# Fitting a minibinder to a greasy patch among charges

The site on this target, a carboxypeptidase regulatory-like domain-containing protein from an Armatimonadota bacterium, poses a mixed chemical problem. Methionines and tyrosines offer nonpolar surface, while nearby charges and backbone groups need either water or a polar partner. A helical binder of 67 residues must accommodate both.

All structures and binding changes here are computed, and none is confirmed by measurement.

Target: MKLAIANGTIEGRVGLLTKDGLIPCSNARVFLLLRPVDVDSVKRKVVEKYGILSPHMAHMYLDMVISSPETQHKLSYARTRTDDEGNFVFKNLPPDRWFYVTAQALTEQVMVSWQVGVYLYQGERVQIVLTNTNAALPIYQPPNVQLQEKGR

Starting binder: SDDAEWNRLMKIRMIILLREKLAKARPELREPIRRMIREVKEVGDINPILHLVFEGDDPEIIAIFRQ

In silico complex, binder last:
């Protein structure tokens, strides 16, 4: 007798925590990867090539790596965009495996990048929240924007 | 559109970075940096420039960003 496999769902929200509340990140690109991008390697390459870890350059390079044809062809399972409230969903996912949710909030003033691993059990609905408190890189922000930092 | 907004933001980010480098640049790097700023403003697609900066080995480009 063969048991049916129950697919799962990963859903979430992308937002920036400020002293005035959560600002949703609308229309942000969200990638669902089968294996993680090596963020520490991105940081090391910026330092090795340019002498300092510039958050500006690290975010730009990470976005280039995630978006590259190699990463998308070899690692990407799915992609979507956040809605006006910063929400996203990946439905009908094969279970019993790791997925890596990657996203970036890039504006003229603020850069925040995420990569969060999720193990999906059969039939599970997983909810995650991507904020500046669980960012994958040092946040790039001007002095007049007070975002909460990673390390809570 | 989707990629158009991303491309616009990345061009703005690159120009900001290049202007910071220009402000402290050695005299021999000033015109190369100004040329790169003009090129960034003129391209429709920023990706070739990103590849030159992050994955290329042009000594002039490396000198520009290492400062």
């Amino acid at each position: 007798m063969k048991l049916a496999i129950a697919n799962g769902t990963i859903e979430g929200r992308v937002g920036l925590l400020t002293k005035d509340g959560l600002i949703p990140c609308s229309n942000a690109r969200v990638f669902l990867l089968l294996r993680p991008v090596d963020v520490d390697s991105v940081k090391r390459k910026v330092v090795e090539k340019y002498g300092i870890l510039s958050p500006h350059m690290a975010h730009m390079y990470l976005d280039m790596v995630i978006s590259s044809p190699e990463t998308q062809h070899k690692l990407s399972y799915a992609r979507t965009r956040t809605d006006d409230e910063g929400n996203f969903v990946f439905k009908n996912l094969p279970p019993d495996r790791w997925f890596y949710v990657t996203a970036q909030a890039l504006t003229e003033q603020v850069m925040v990048s995420w990569q969060v691993g999720v193990y999906l059990y059969q039939g599970e609905r997983v909810q995650i929240v991507l904020t500046n408190t669980n960012a994958a890189l040092p946040i790039y922000q001007p002095p007049n924007v007070q975002l909460q930092e990673k390390g809570r | 559109s989707d990629d158009a907004e991303w491309n616009r933001l990345m061009k703005i980010r690159m120009i900001i970075l290049l202007r910071e480098k220009l402000a402290k640049a050695r005299p021999e790097l000033r015109e190369p940096i100004r040329r790169m700023i003009r090129e960034v403003k003129e391209v429709g697609d920023i990706n070739p420039i990103l590849h030159l900066v992050f994955e290329g080995d042009d000594p002039e480009i490396i000198a520009i960003f290492r400062q």

Each round mutates the working design, the best binder so far. Mutations always refer to the binder.

## Around the target's methionines

Q: Binder M10, in helix 1, packs against target M60. Would M10Y give a firmer predicted hold?

A: No, about the same. Y10 keeps M60, adds packing with target D63, L106 and M111, and hydrogen-bonds to D63 and Q104. Binder W6 loses its own contacts with D63, so the gains may amount to a trade. M10 stays.

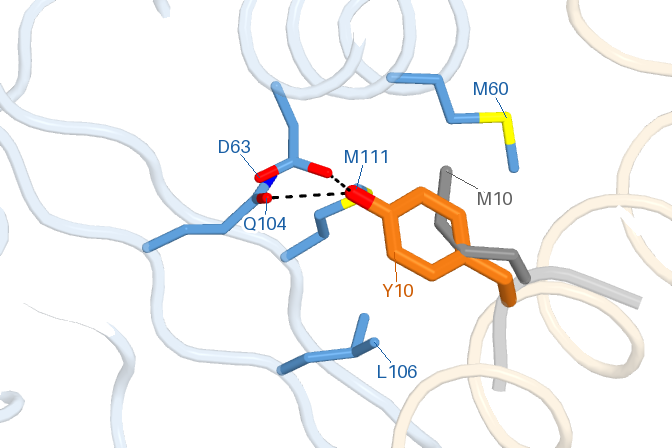
M10Y with target M60, D63, Q104, L106 and M111, showing the old side chain in gray, the new in orange and the target in blue. Throughout, dashed lines are the polar contacts of just the one model drawn; the discussion ignores those that don't recur across predictions.

Q: Binder D2, in the opening loop, grazes target R81. Is D2A tolerated without loss of predicted affinity?

A: Yes, with little change. Alanine also just brushes R81, suggesting that the acid contributes little. The mutation is not kept.

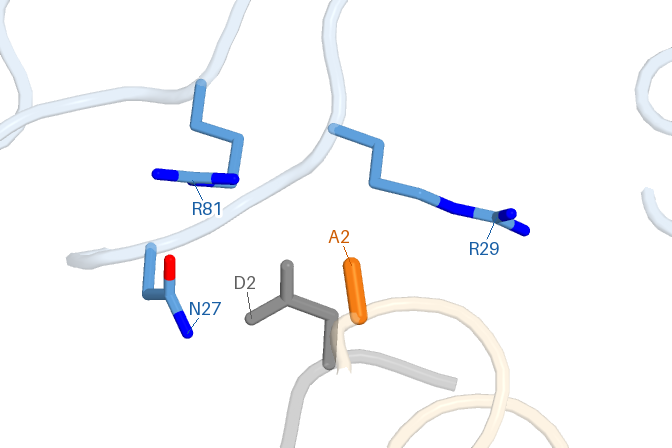
D2A with target N27, R29 and R81.

Q: Binder F54, in helix 3, nestles among target M57, M60, Y61 and M64. Does F54K enhance predicted binding?

A: No, it greatly diminishes it, and no reliable complex emerges. Lysine probably fails to replace the ring's broad surface and brings a charge into greasy surroundings.

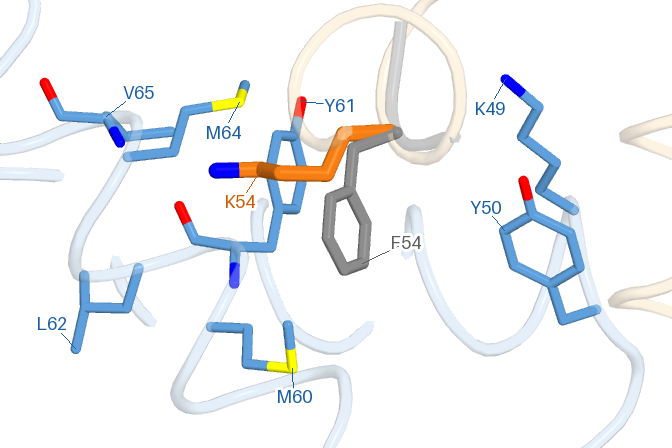
F54K with target K49, Y50, M60, Y61 and M64.

## Target K49, Y50 and the neighboring loop

Q: Binder G56, in a loop, makes a backbone hydrogen bond to target K49, and F65, in helix 4, rests against target Y50 and M57. Would G56P/F65V tighten the modelled grip?

A: No, it is far looser, with no dependable pose. Proline restricts the backbone and valine offers less surface, so either could be responsible.

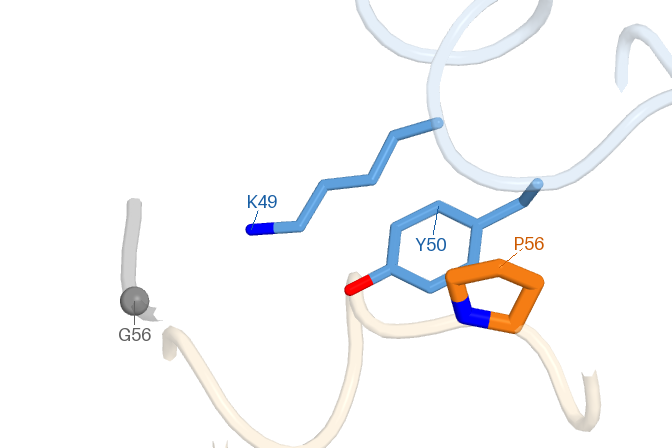
G56P with target K49 and Y50.

Q: Binder R13, in helix 1, touches target H56, M60, Q109 and M111 and hydrogen-bonds to the backbone of T107 and E108. Binder E55, in helix 3, lies against target Y61 and M64. Does predicted affinity survive R13F/E55Q?

A: No, some is lost. F13 packs against target M60, L106, T107 and M111 without hydrogen bonds, and Q55 retains only M64. The missing bonds may matter, but the two mutations are not separated.

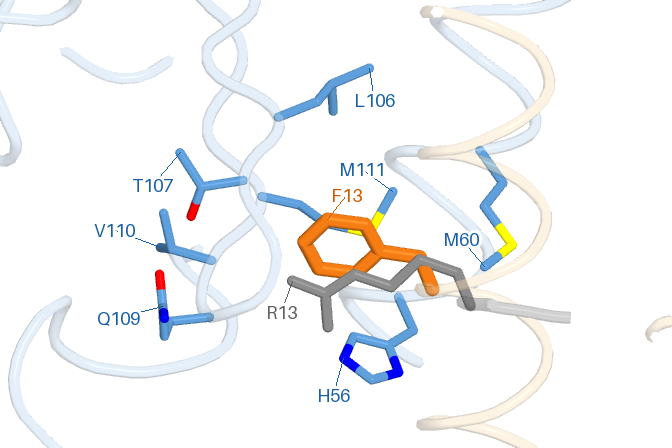
R13F with target H56, M60, L106, T107 and M111.

Q: Binder I62, in helix 4, leans on target K49. Is computed binding enhanced by I62F?

A: No, it is essentially unaltered. The ring meets the same lysine and finds no new partner. I62 stays.

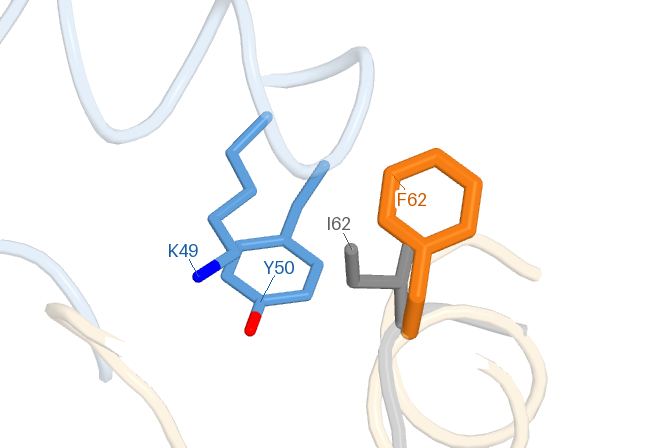
I62F with target K49 and Y50.

Q: Binder F65 covers target Y50 and M57. With F65Q, is the binder expected to hold more firmly?

A: No, far less firmly, and its placement becomes uncertain. This single mutation suggests that a polar amide cannot replace a ring against these largely nonpolar neighbors.

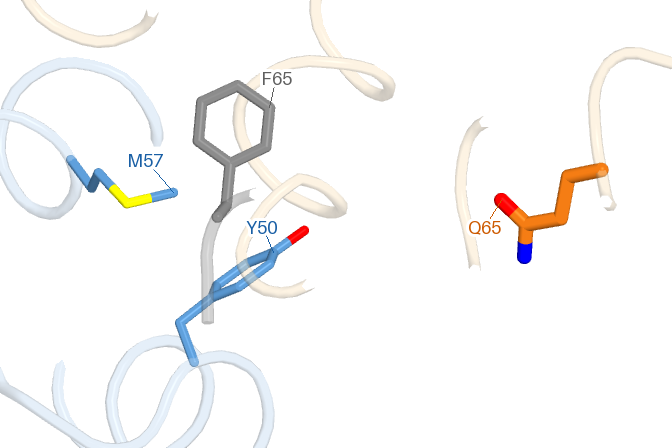
F65Q with target Y50 and M57.

Q: Binder R13 bonds to the target's T107 and E108 backbone, G56 bonds to target K49, and R66, in helix 4, bonds to the K49 backbone and touches Y50. Is R13Q/G56W/R66I tolerated in the prediction?

A: No, affinity falls sharply, leaving no trustworthy pose. Three hydrogen-bonding positions change together, so the cause is unresolved.

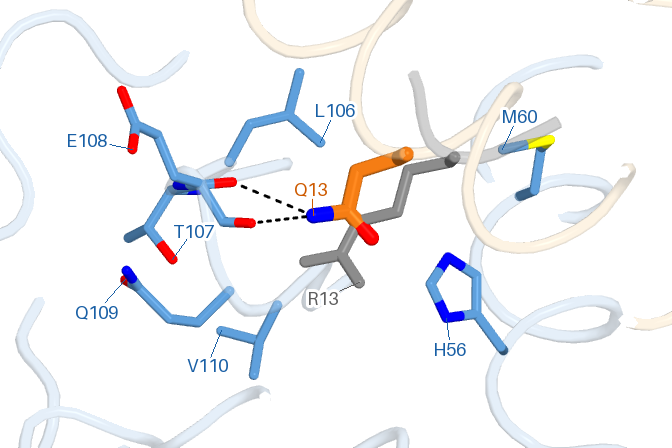
R13Q with target H56, M60, T107, E108 and Q109.

Q: Binder F54 sits against target M57, M60, Y61 and M64. Does F54S improve predicted binding?

A: No, binding is much diminished, without a settled pose. Serine is uncharged, so lost nonpolar surface is the likely problem it shares with lysine.

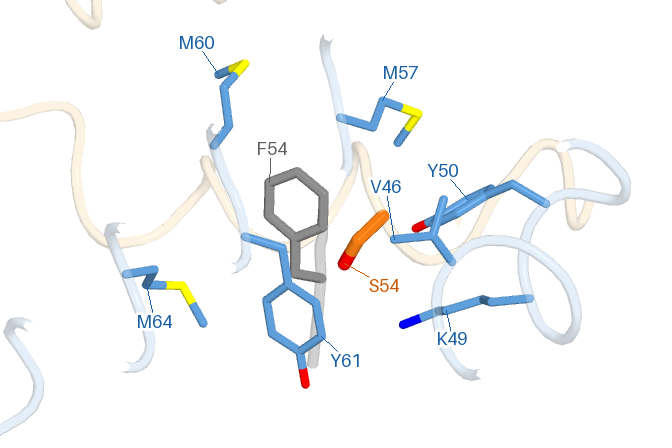
F54S with target M57, M60, Y61 and M64.

Q: Binder R66 bonds to the target's K49 backbone and lies against Y50. Would R66S make the computed hold firmer?

A: No, about as firm as before. Serine only skims both residues, so arginine's contacts seem dispensable. The working design is still the starting one.

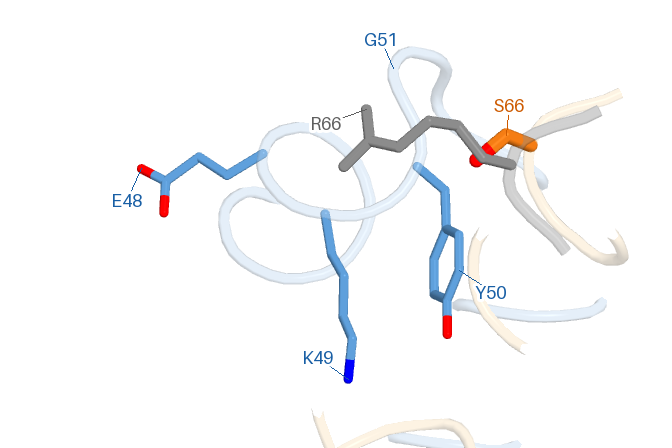
R66S with target E48, K49, Y50 and G51.

## The rim and center of the interface

Q: Binder D2 lightly touches target R81. Can the binder take D2Y without losing predicted affinity?

A: Yes, and affinity even improves. Y2 has no steady contact with the target, so the contacts do not explain the gain. D2Y enters the working design.

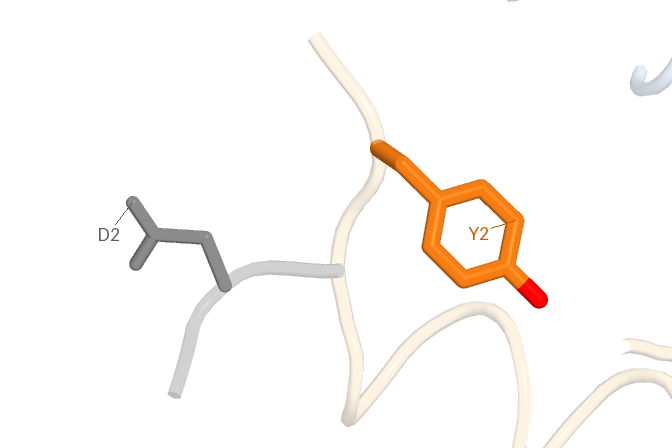
D2Y, with no target residue near enough to draw.

Q: In helix 1, binder M14 touches target M60, while R19 has no steady partner. Binder F54 fills the methionine patch and now also makes a backbone bond to target K49. Does M14F/R19Y/F54G enhance modelled binding?

A: No, it is greatly diminished, with no reliable arrangement. Losing the F54 ring could suffice, as earlier rounds suggest, so we learn little about the other two positions.

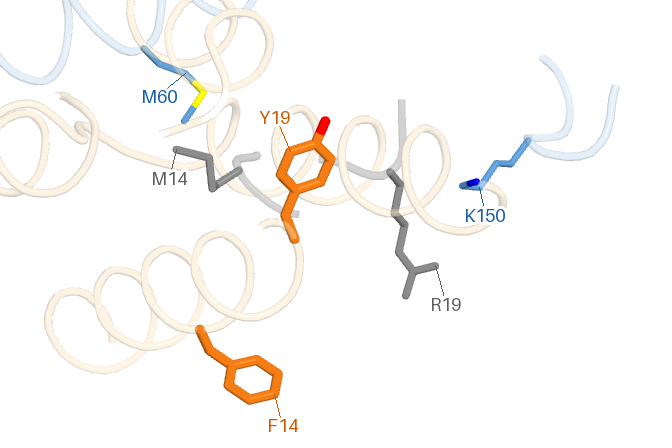
M14F and R19Y with target M60 and K150.

Q: Binder L50, in helix 3, packs against target M64, as does F54 within its patch. Would L50A/F54W give a stronger predicted grip?

A: No, a far weaker one, and the pose is uncertain. Tryptophan may be too bulky, or alanine may remove needed support. This pair cannot tell us which.

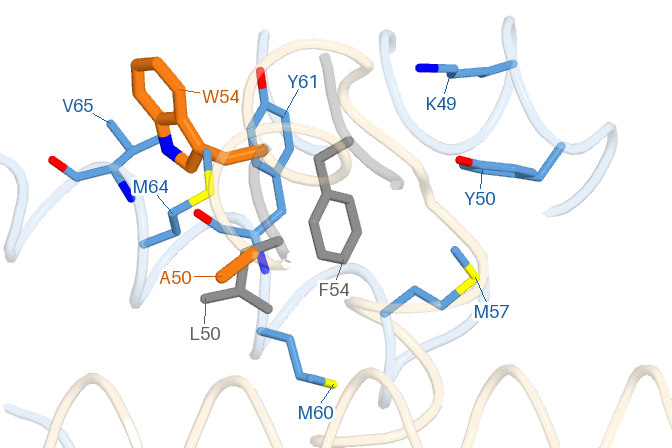
L50A and F54W with target M57, M60, Y61 and M64.

Q: Binder R13 now touches target H56, M60, L106, E108 and M111 and bonds to the T107 and V110 backbone. Binder I62 meets target K49. Is R13H/I62K tolerated without a predicted loss?

A: Yes, and affinity rises. H13 hydrogen-bonds to target H56 and the T107 backbone and packs against L106, Q109, M111 and Y140, while K62 still meets K49. Elsewhere, binder Y2 gains a bond to target D63, and binder D3 loses a salt bridge to target R29. Histidine may suit the loop by combining a ring with hydrogen bonding, though neither mutation is tested alone. Both are kept.

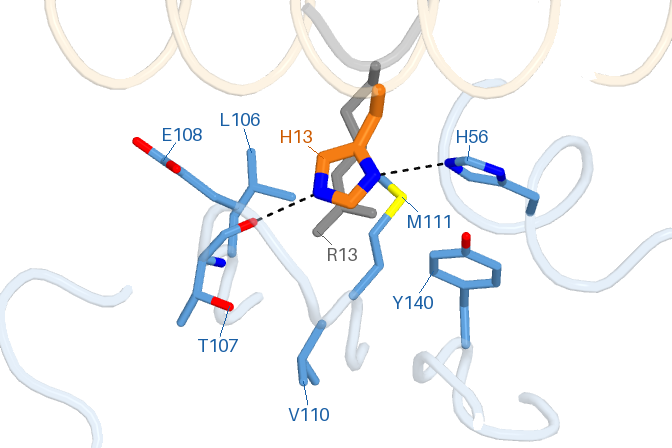
R13H with target H56, L106, T107, M111 and Y140.

Q: Binder E20, in helix 1, grazes target Y140, while F54 and F65 cover the target surface around M57. Is predicted binding enhanced by E20F/F54K/F65E?

A: No, it drops steeply, and no convincing complex forms. F54K is damaging even alone, and F65E puts a charge where glutamine already fares badly. The effect of E20F is hidden.

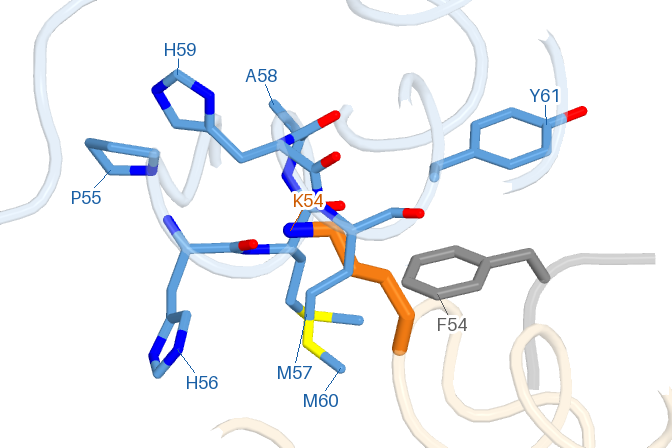
F54K with target H56, M57, M60 and Y61.

Q: Binder I12, in helix 1, packs against target E108, and E20 brushes target Y140. Binder V53, in helix 3, makes backbone bonds to target K49 and Y50. Would I12K/E20M/V53I hold more firmly in the model?

A: Yes, more firmly. K12 forms a salt bridge with E108, M20 packs against Y140, and I53 keeps the backbone bonds while adding packing with Y50. Binder D3 regains target R29, although Y2 leaves target D63 and binder E5 comes near the like-charged E108. Each new side chain plausibly suits its partner, but the credit is shared. All three carry forward.

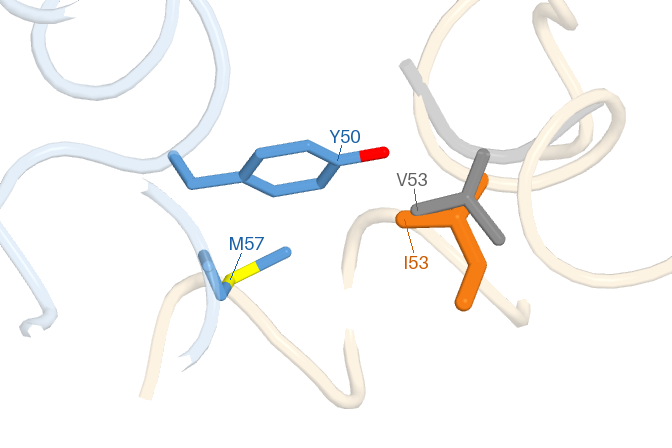
V53I with target Y50 and M57.

Q: Binder D3, in the opening loop, forms salt bridges with target R29 and R81, and R8, in helix 1, forms one with target E108. Is predicted affinity preserved with D3Y/R8A?

A: No, much is lost. Neither new residue keeps a steady contact, and binder W6 slips off target Q104 and A105. Removing the charge pairs is the likely cause, though their separate worth is unknown. Neither mutation is kept.

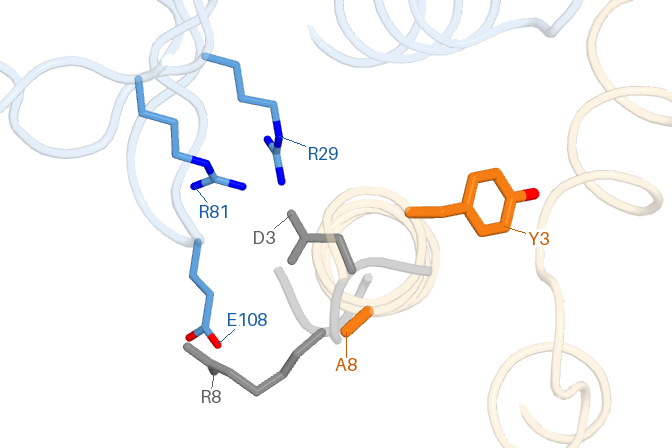
D3Y and R8A with target R29, R81 and E108.

## What this target wants

The best design carries D2Y/I12K/R13H/E20M/V53I/I62K. It is predicted to bind far better than the start, with a confidently modelled interface.

Final binder: SYDAEWNRLMKKHMIILLRMKLAKARPELREPIRRMIREVKEVGDINPILHLIFEGDDPEIKAIFRQ

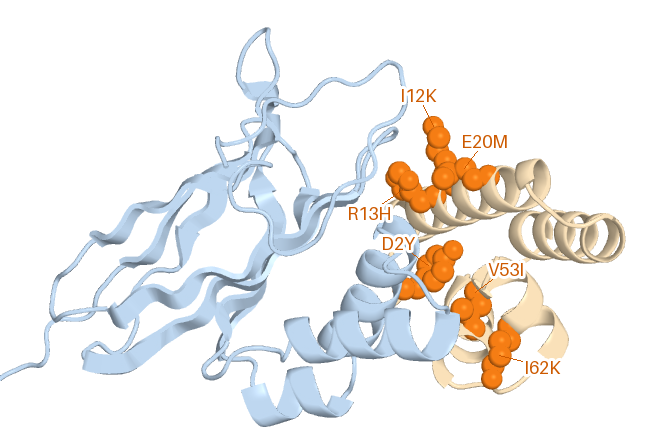
The final complex, with the target pale blue, the binder pale orange and the changed side chains as orange spheres.

The predictions favor phenylalanine at binder positions 54 and 65, covering the target's Y50, M57, M60, Y61 and M64. These positions have the clearest evidence, and polar replacements there are best avoided. Beside them, binder I53, F54 and G56 make backbone bonds to target K49, and both rounds that replace G56 fare badly, though alongside other mutations.

Along helix 1, the favored design places W6, M10 and M14 against the target, with a hydrogen-bonding H13 at the T107 backbone and a nonpolar M20 at Y140. It also pairs opposite charges: binder D3 with target R29 and R81, and binder R8 and K12 with target E108. Support for positions 3, 8, 12, 13 and 20 comes only from combined mutations, but removing the charges at 3 and 8 together is predicted to be costly.

Binder positions 62 and 66 appear more forgiving, and tyrosine is favored at position 2 for reasons that remain unclear. Extra contacts alone, as M10Y shows, need not improve predicted binding.